Scientist: The binder covers a surface made mostly of strands and their connecting loops, with exposed aromatic side chains and a few acidic ones. The target is a lipocalin-like domain-containing protein from Bacteroidota, and the binder is an antibody Fv, numbered sequentially along each chain.

Target: MIRQIQFILLSISFFAITSCADSGPYEDENLDPDLIGEWQEQTTDDRREVITFDSEGRSAFFYLNVVTGVIEGQYQPMEWYTINNYLHQISQSAGVFVSEYDVTDSILTLDSGTPIAFIKQ

Starting design: VH: EVQLVQSGPEVKKPGASIKVSCRASGYDFTRHGITWVRQAPGQGLEWMGWISPYNGKTNSAQKFQGRVTMTTDTSTSTAYMEVRSLRSDDTAVYYCARGPSPSYEDYFKEYWGQGTLVTVSS VL: DIVMTQSPLSLPVTLGQPASISCRSSRGLSKSEENIELNWFQQRPGQSPRRLIHNASYRDSGVPDRFSGSGSRTDFTLKISRVEAEDVGVYYCMQSNPRRGTFGQGTKVEIK

The predicted pose of the binder on its target:
Amino acid sequence: MIRQIQFILLSISFFAITSCADSGPYEDENLDPDLIGEWQEQTTDDRREVITFDSEGRSAFFYLNVVTGVIEGQYQPMEWYTINNYLHQISQSAGVFVSEYDVTDSILTLDSGTPIAFIKQ
Amino acid sequence: EVQLVQSGPEVKKPGASIKVSCRASGYDFTRHGITWVRQAPGQGLEWMGWISPYNGKTNSAQKFQGRVTMTTDTSTSTAYMEVRSLRSDDTAVYYCARGPSPSYEDYFKEYWGQGTLVTVSS
Amino acid sequence: DIVMTQSPLSLPVTLGQPASISCRSSRGLSKSEENIELNWFQQRPGQSPRRLIHNASYRDSGVPDRFSGSGSRTDFTLKISRVEAEDVGVYYCMQSNPRRGTFGQGTKVEIK
């Protein structure tokens, strides 16, 4: 009798779970909260790359002169999401970029061939 | 040193299919999307879509959905674009392109293949 | 889909003179006012396209200072302050919002 009850419950659960799971086209995509914020390239140069990630999946890249406060270049805005330890950034005209990332002690490291470190602001 | 080299020109009959190749070199192929654009003779550029070699995710123009398949082979660093059920108005030069990267110097650089002429005629 | 309309379609210019190309979208570009995804491309005769301007007004690396972009929402302009012989070709605006791209018809720049 217990096994029959379990079979009925499992059947109902599978249908509900399958319906919910199949309705989400990118369920493994995340907005890693550790990335949310503003990140400045870890360098002694006056001109530094800055990356921002917001909670709505938008990302911006720009080059900031930290002495003058002037933005000396601004990248096209992108969408972003993460899958595991990989950051995906999407530009409609430029396509998709994928970097391995790590966030430790307010340091972000992005690696798409050569690692670059950023400090959280 | 980033290069995109496309397959040679082809002549096809209506109803056939064409698969254009785009071999990439000089970078990590899995880290950048490939965009496809075509240009009919004497006409303007037409955006077709892009593919991510990382996971095969695609985005394509509405008019091509259902007729166009974009794929990649990461072992050869090659992107493919296939158009099925060819019509005479599919005659065009087909381009692949790789957009900029997130690094400052690479972000402003984009790279284009040399183009592949596909002629559809009876 | 968003329609991009360029004007003029043909632009004969004298060397050393300015040129101006307009691009109008059928509706406002981007999901928000801060996200302008409008690009300008150049195609010289017999060559692949090359992006000149991204995000409406930012020059790509290696693009000469004589090229500038401006505009917002539905109306955008590409200017060449002093046309040189190497500027002959067709110029396209392109929107890339939200997940699909659309080119304008192109503007053919030629020396008269």

Colleague: All the structures and outcomes here come from computation, and none is measured. At the start, heavy-chain CDR-H1 makes backbone hydrogen bonds with target Val96 and Val98, while the light chain lies against target Gly73, Gln74, Gln76, Pro77, Gln92 and Ser93.

Scientist: What does heavy-chain Y54V do in CDR-H2?

Colleague: It ranks worse. Tyr54 rests against target Tyr86, His88 and Val98, a patch that valine is probably too short to cover. The variant cannot be placed reliably on the target.

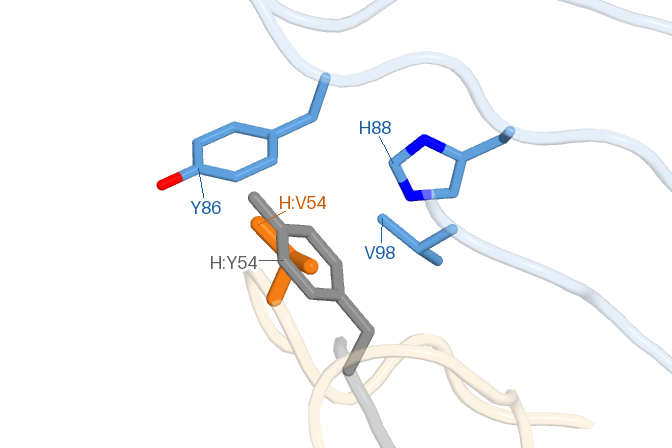
Heavy-chain Y54V near target Tyr86, His88 and Val98, with the old side chain gray, the new one orange and target residues blue. The close-ups each come from a single predicted structure, whose polar contacts are dashed; some don't hold up in repeat predictions, and the text doesn't count them.

Scientist: How about heavy-chain P102A and F108L with light-chain N39R?

Colleague: The calculation disfavors them. In CDR-H3, Pro102 meets target Phe61 and Phe97, and Phe108 meets target Tyr75; light-chain Asn39 only grazes target Gln76. Packing may suffer, but without a dependable pose the cause stays open.

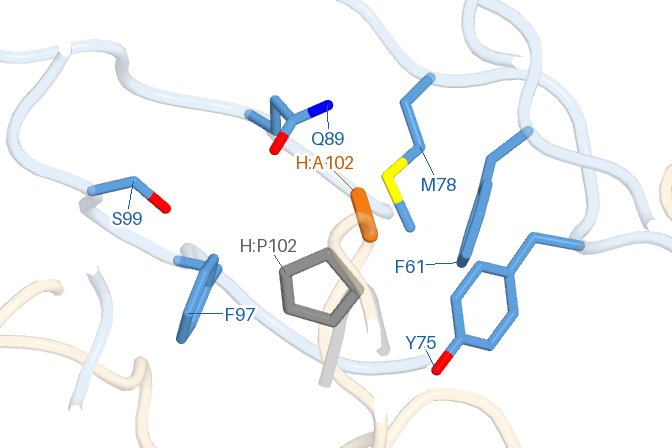
Heavy-chain P102A near target Phe61, Met78 and Phe97.

Scientist: And heavy-chain N55S and S101E with light-chain N35V?

Colleague: Predicted binding is weaker. Originally, heavy-chain Asn55 skims target Tyr81, Ile83 and His88, heavy-chain Ser101 contacts target Phe97, and light-chain Asn35 contacts target Pro77. A charge beside that phenyl ring could be costly, though the new arrangement is uncertain.

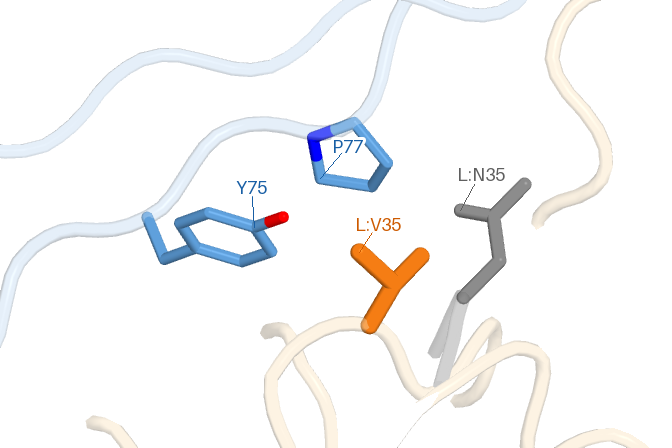
Light-chain N35V near target Tyr75 and Pro77.

Scientist: What happens with heavy-chain G33S in CDR-H1?

Colleague: Predicted affinity rises sharply, and this becomes the baseline. Serine keeps glycine's backbone pairing with target Val96, adds a side-chain hydrogen bond to that backbone, and nestles against target Gly95. Its small hydroxyl-bearing side chain plausibly secures the strand without crowding it.

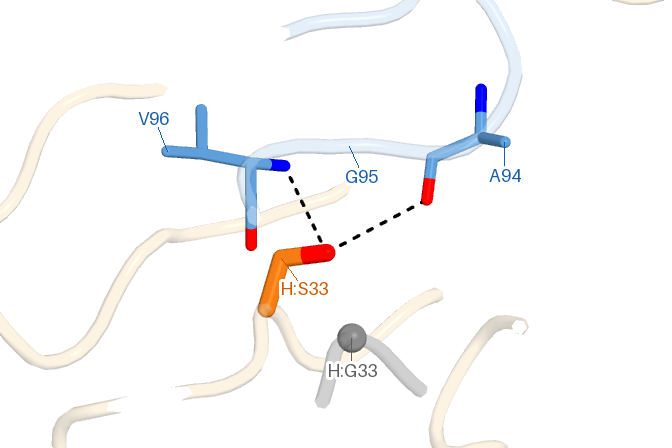
Heavy-chain G33S near target Ala94, Gly95 and Val96.

Scientist: What about heavy-chain P102G?

Colleague: It is inferior by the score. In this baseline, proline sits against target Phe61, Met78 and Phe97. Glycine makes only glancing contacts, and heavy-chain Ser101 also loses target Phe97. The proline ring probably supplies both nonpolar surface and loop stiffness.

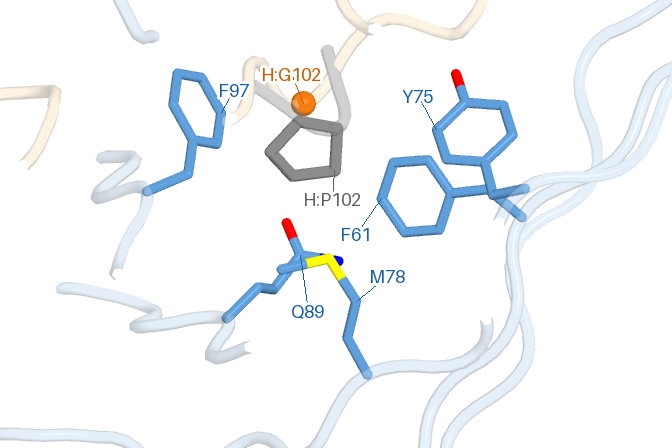
Heavy-chain P102G near target Phe61, Met78 and Phe97.

Scientist: And light-chain N35Y in CDR-L1?

Colleague: That ranks worse. Tyrosine keeps asparagine's contact with target Pro77 and adds Gln74 and Gln76, while the binder shifts. The added contacts do not explain the decline.

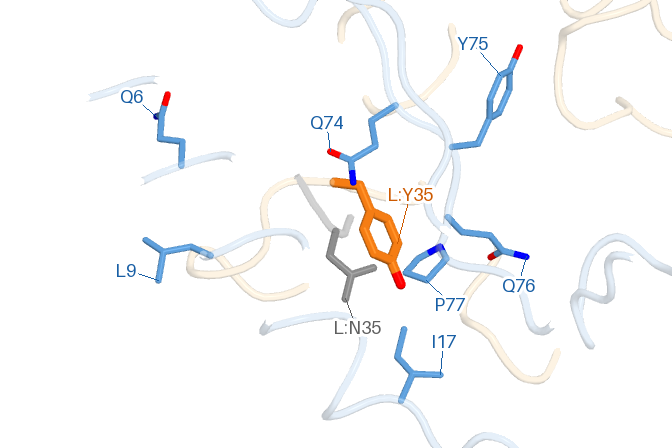
Light-chain N35Y near target Gln74, Gln76 and Pro77.

Scientist: Suppose heavy-chain P102G comes with light-chain E37L and R100T?

Colleague: Predicted affinity falls steeply. Glycine again gives up proline's packing, light-chain residue 37 trades target Gln76 for Gln92, and light-chain residue 100 loses its faint touch on target Ser93. As the binder moves, light-chain Tyr58 gains target Tyr75, but heavy-chain Tyr107 loses it, and heavy-chain Trp50 loses a hydrogen bond to target Gln92. These losses may add up.

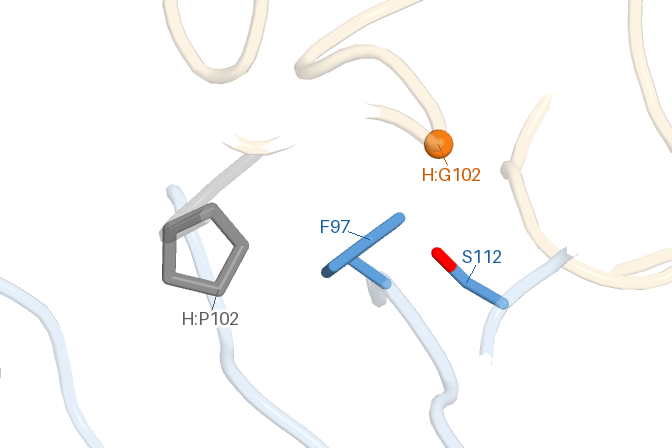
Heavy-chain P102G near target Phe97 and Ser112, with the old binder overlaid on the new pose.

Scientist: How does heavy-chain Y54I fare?

Colleague: It is strongly disfavored by the calculation. Tyrosine here contacts target His88 and Val98, whereas the isoleucine design has no trustworthy placement. Together with valine, this suggests that a branched aliphatic group cannot replace the flat phenol ring.

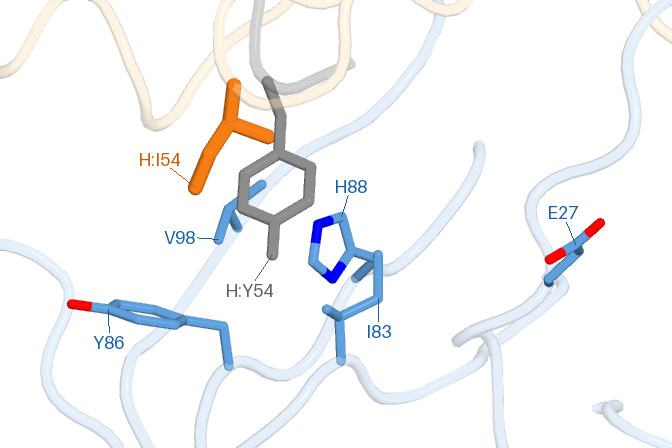
Heavy-chain Y54I near target Tyr86, His88 and Val98.

Scientist: What of heavy-chain S33E with light-chain Y58V and P98K?

Colleague: The design ranks far worse, with no reliable pose. Glutamate may be too large for serine's place beside target Gly95 and Val96. But light-chain Tyr58 covers target Gly73 and Gln74, and light-chain Pro98 brushes target Gln92, so replacing them could also matter.

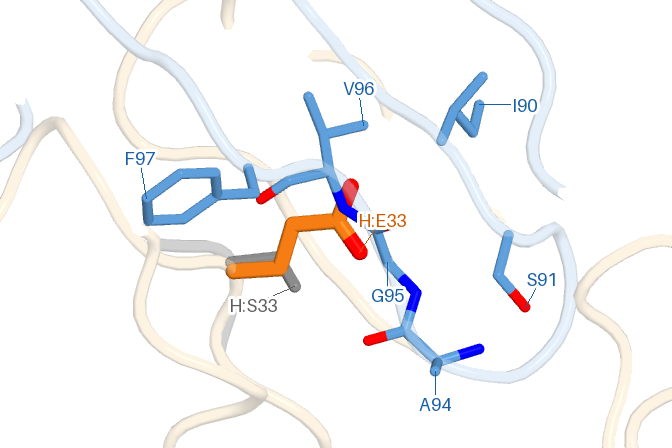
Heavy-chain S33E near target Gly95 and Val96, with the variant overlaid on the earlier pose.

Scientist: And heavy-chain P102V alone?

Colleague: Predicted binding is much weaker. Of proline's partners, valine keeps only target Phe97. The binder repositions and gains contacts elsewhere, but heavy-chain Ser101, Tyr107 and Phe108 lose target Phe97, Tyr75 and Tyr63, respectively. Being nonpolar seems insufficient here; loop shape probably matters too.

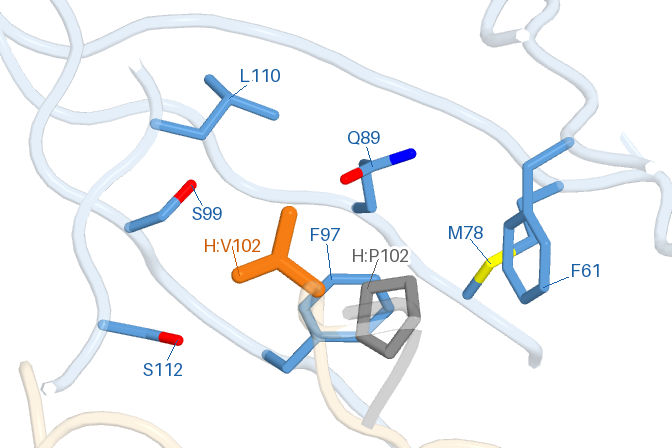
Heavy-chain P102V near target Phe61, Met78 and Phe97.

Scientist: What does light-chain S96V do in CDR-L3?

Colleague: Predicted affinity falls. Ser96 hydrogen-bonds with target Gln76 and, through its backbone, target Ser93; valine merely leans on the latter. A new bond from heavy-chain Asn59 to target Gln92 apparently does not compensate.

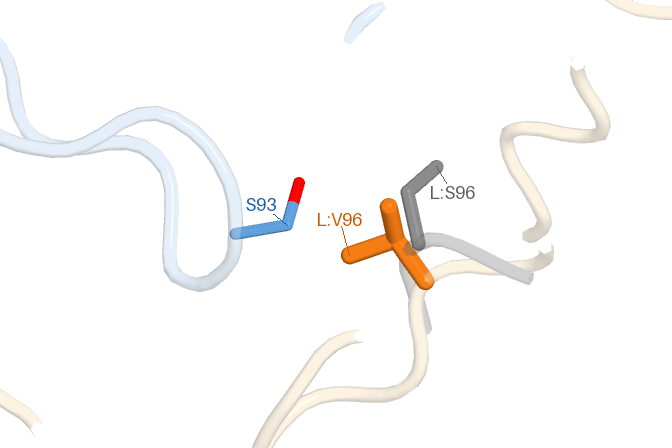
Light-chain S96V near target Ser93, with the old binder overlaid on the new pose.

Scientist: How about heavy-chain S33M, Y104K and F108E?

Colleague: They are far inferior by the score, and the pose is unresolved. All three replace engaged residues: Ser33 bonds to target Val96, Tyr104 contacts target Glu41, Glu49 and Ile116, and Phe108 meets target Tyr63 and Tyr75. Crowding at the strand and lost aromatic packing are both plausible.

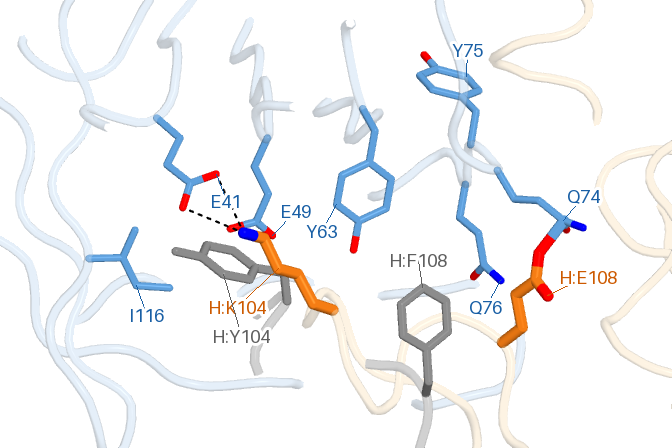
Heavy-chain Y104K and F108E near target Glu41, Glu49, Tyr63 and Tyr75.

Scientist: And light-chain E34Y, Y58F and S96D?

Colleague: That set ranks much worse. In the baseline, the backbone of Glu34 bonds to target Gln74, Tyr58 lies over target Gly73 and Gln74, and Ser96 bonds to target Gln76 and Ser93. No credible pose emerges to show which change matters.

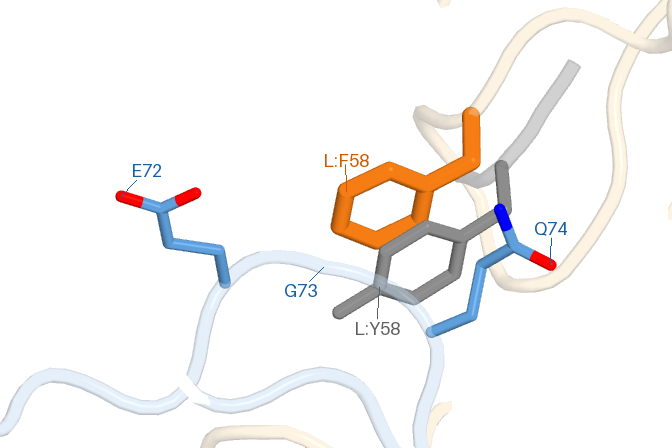
Light-chain Y58F near target Glu72, Gly73 and Gln74.

Scientist: What about light-chain N35F?

Colleague: Predicted binding is essentially unchanged, so the baseline stays. Phenylalanine keeps target Pro77 and adds Tyr75, perhaps offset by heavy-chain Phe108 losing target Tyr63.

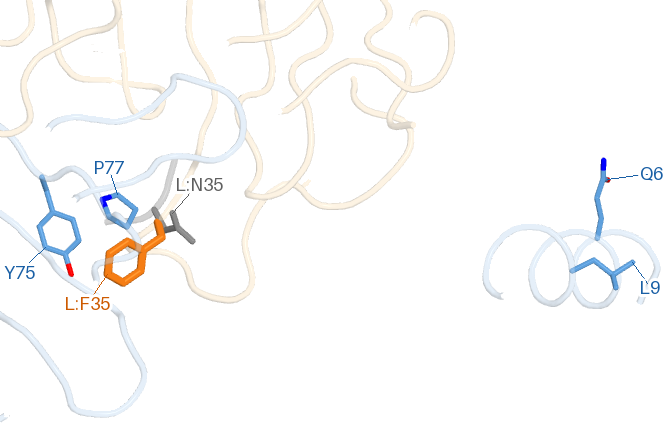
Light-chain N35F near target Tyr75 and Pro77.

Scientist: And light-chain S32A, also in CDR-L1?

Colleague: It ranks about level and is not kept. Neither residue contacts the target consistently, which fits the outcome, although heavy-chain Phe108 picks up target Gln74.

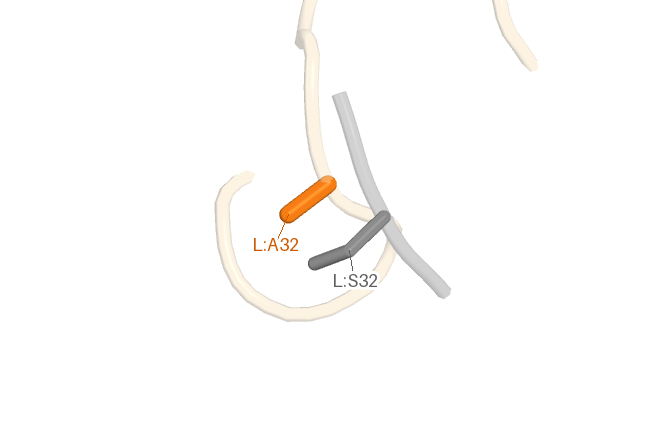
Light-chain S32A, with the old binder overlaid on the new pose and no target residue near enough to draw.

Scientist: What happens with heavy-chain P102G and S103R plus light-chain N35Y?

Colleague: The calculation favors this design, making it the baseline. Heavy-chain Ser103 hardly reaches the target, whereas arginine forms salt bridges with target Glu41 and Glu49 and lies against Ile116. Glycine again makes little contact, and light-chain Tyr35 keeps target Pro77. The pose changes: heavy-chain Pro100 gains target Ala94 and Gly95, heavy-chain Tyr104 trades target Ile116 for Phe61, and heavy-chain Ser101 and Tyr107 lose contacts. Since P102G and N35Y each rank worse alone, the charge pairing is an appealing explanation, but S103R is never isolated, and glycine's flexibility might help it reach.

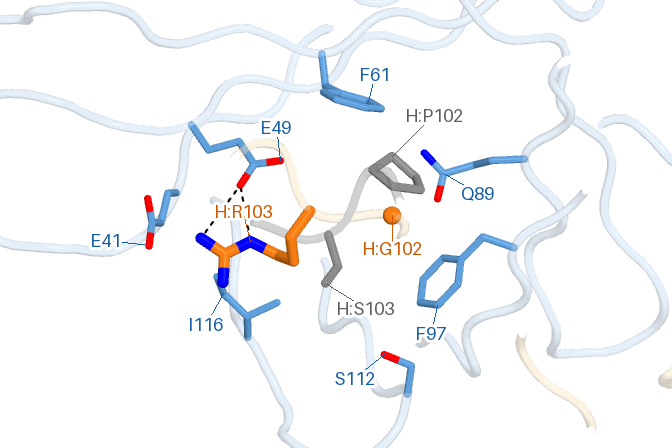
Heavy-chain P102G and S103R near target Glu41, Glu49, Phe97 and Ile116.

Scientist: How do light-chain S96D, R99G and R100T fare?

Colleague: Predicted binding is stronger, and all three are kept. Aspartate retains a hydrogen bond to target Ser93 but gives up serine's backbone bond and packing there. Both arginines make only marginal contacts, as do their replacements beside target Gln92 and Ser93. The contacts do not explain the gain, though less positive charge in CDR-L3 might contribute.

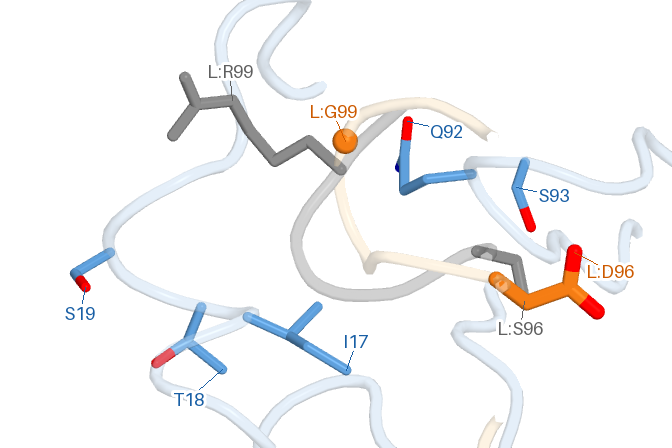
Light-chain S96D and R99G near target Gln92 and Ser93.

Scientist: Which design is best overall?

Colleague: This last one, carrying heavy-chain G33S, P102G and S103R and light-chain N35Y, S96D, R99G and R100T. It ranks far better than the start, with moderate confidence in its predicted interface.

Final design: VH: EVQLVQSGPEVKKPGASIKVSCRASGYDFTRHSITWVRQAPGQGLEWMGWISPYNGKTNSAQKFQGRVTMTTDTSTSTAYMEVRSLRSDDTAVYYCARGPSGRYEDYFKEYWGQGTLVTVSS VL: DIVMTQSPLSLPVTLGQPASISCRSSRGLSKSEEYIELNWFQQRPGQSPRRLIHNASYRDSGVPDRFSGSGSRTDFTLKISRVEAEDVGVYYCMQDNPGTGTFGQGTKVEIK

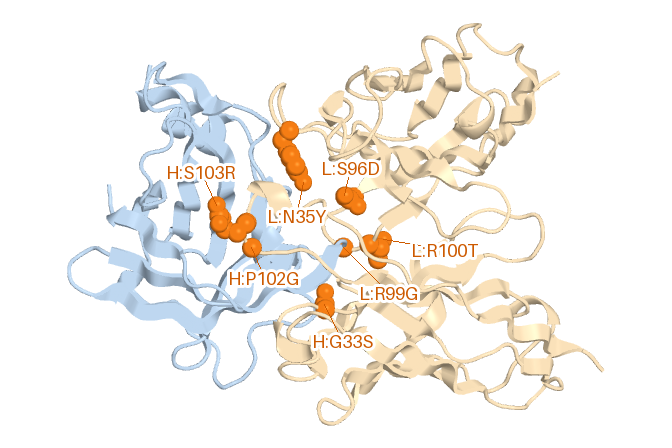
The final complex, with the target pale blue, the binder pale orange and side chains that differ from the start as orange spheres.

Scientist: So what does this target want from a binder?

Colleague: The predictions favor backbone pairing with target Val96 and Val98, reinforced by a small hydrogen-bonding serine at heavy-chain 33. Around that strand, heavy-chain Trp50 and Tyr54 supply aromatic packing. In CDR-H3, the favored combination has Gly102 beside Arg103, which faces target Glu41 and Glu49, while heavy-chain Tyr104 and Tyr107 cover target Phe61. Light-chain 96 appears to need a polar partner for target Ser93, with aspartate favored only alongside light-chain R99G and R100T.

The predictions argue against valine or isoleucine at heavy-chain 54, valine at light-chain 96, and swapping heavy-chain Pro102 for glycine or valine on its own. Long side chains at heavy-chain 33 look risky, though they appear only in combinations, and an aromatic ring at light-chain 35 brings no predicted gain by itself.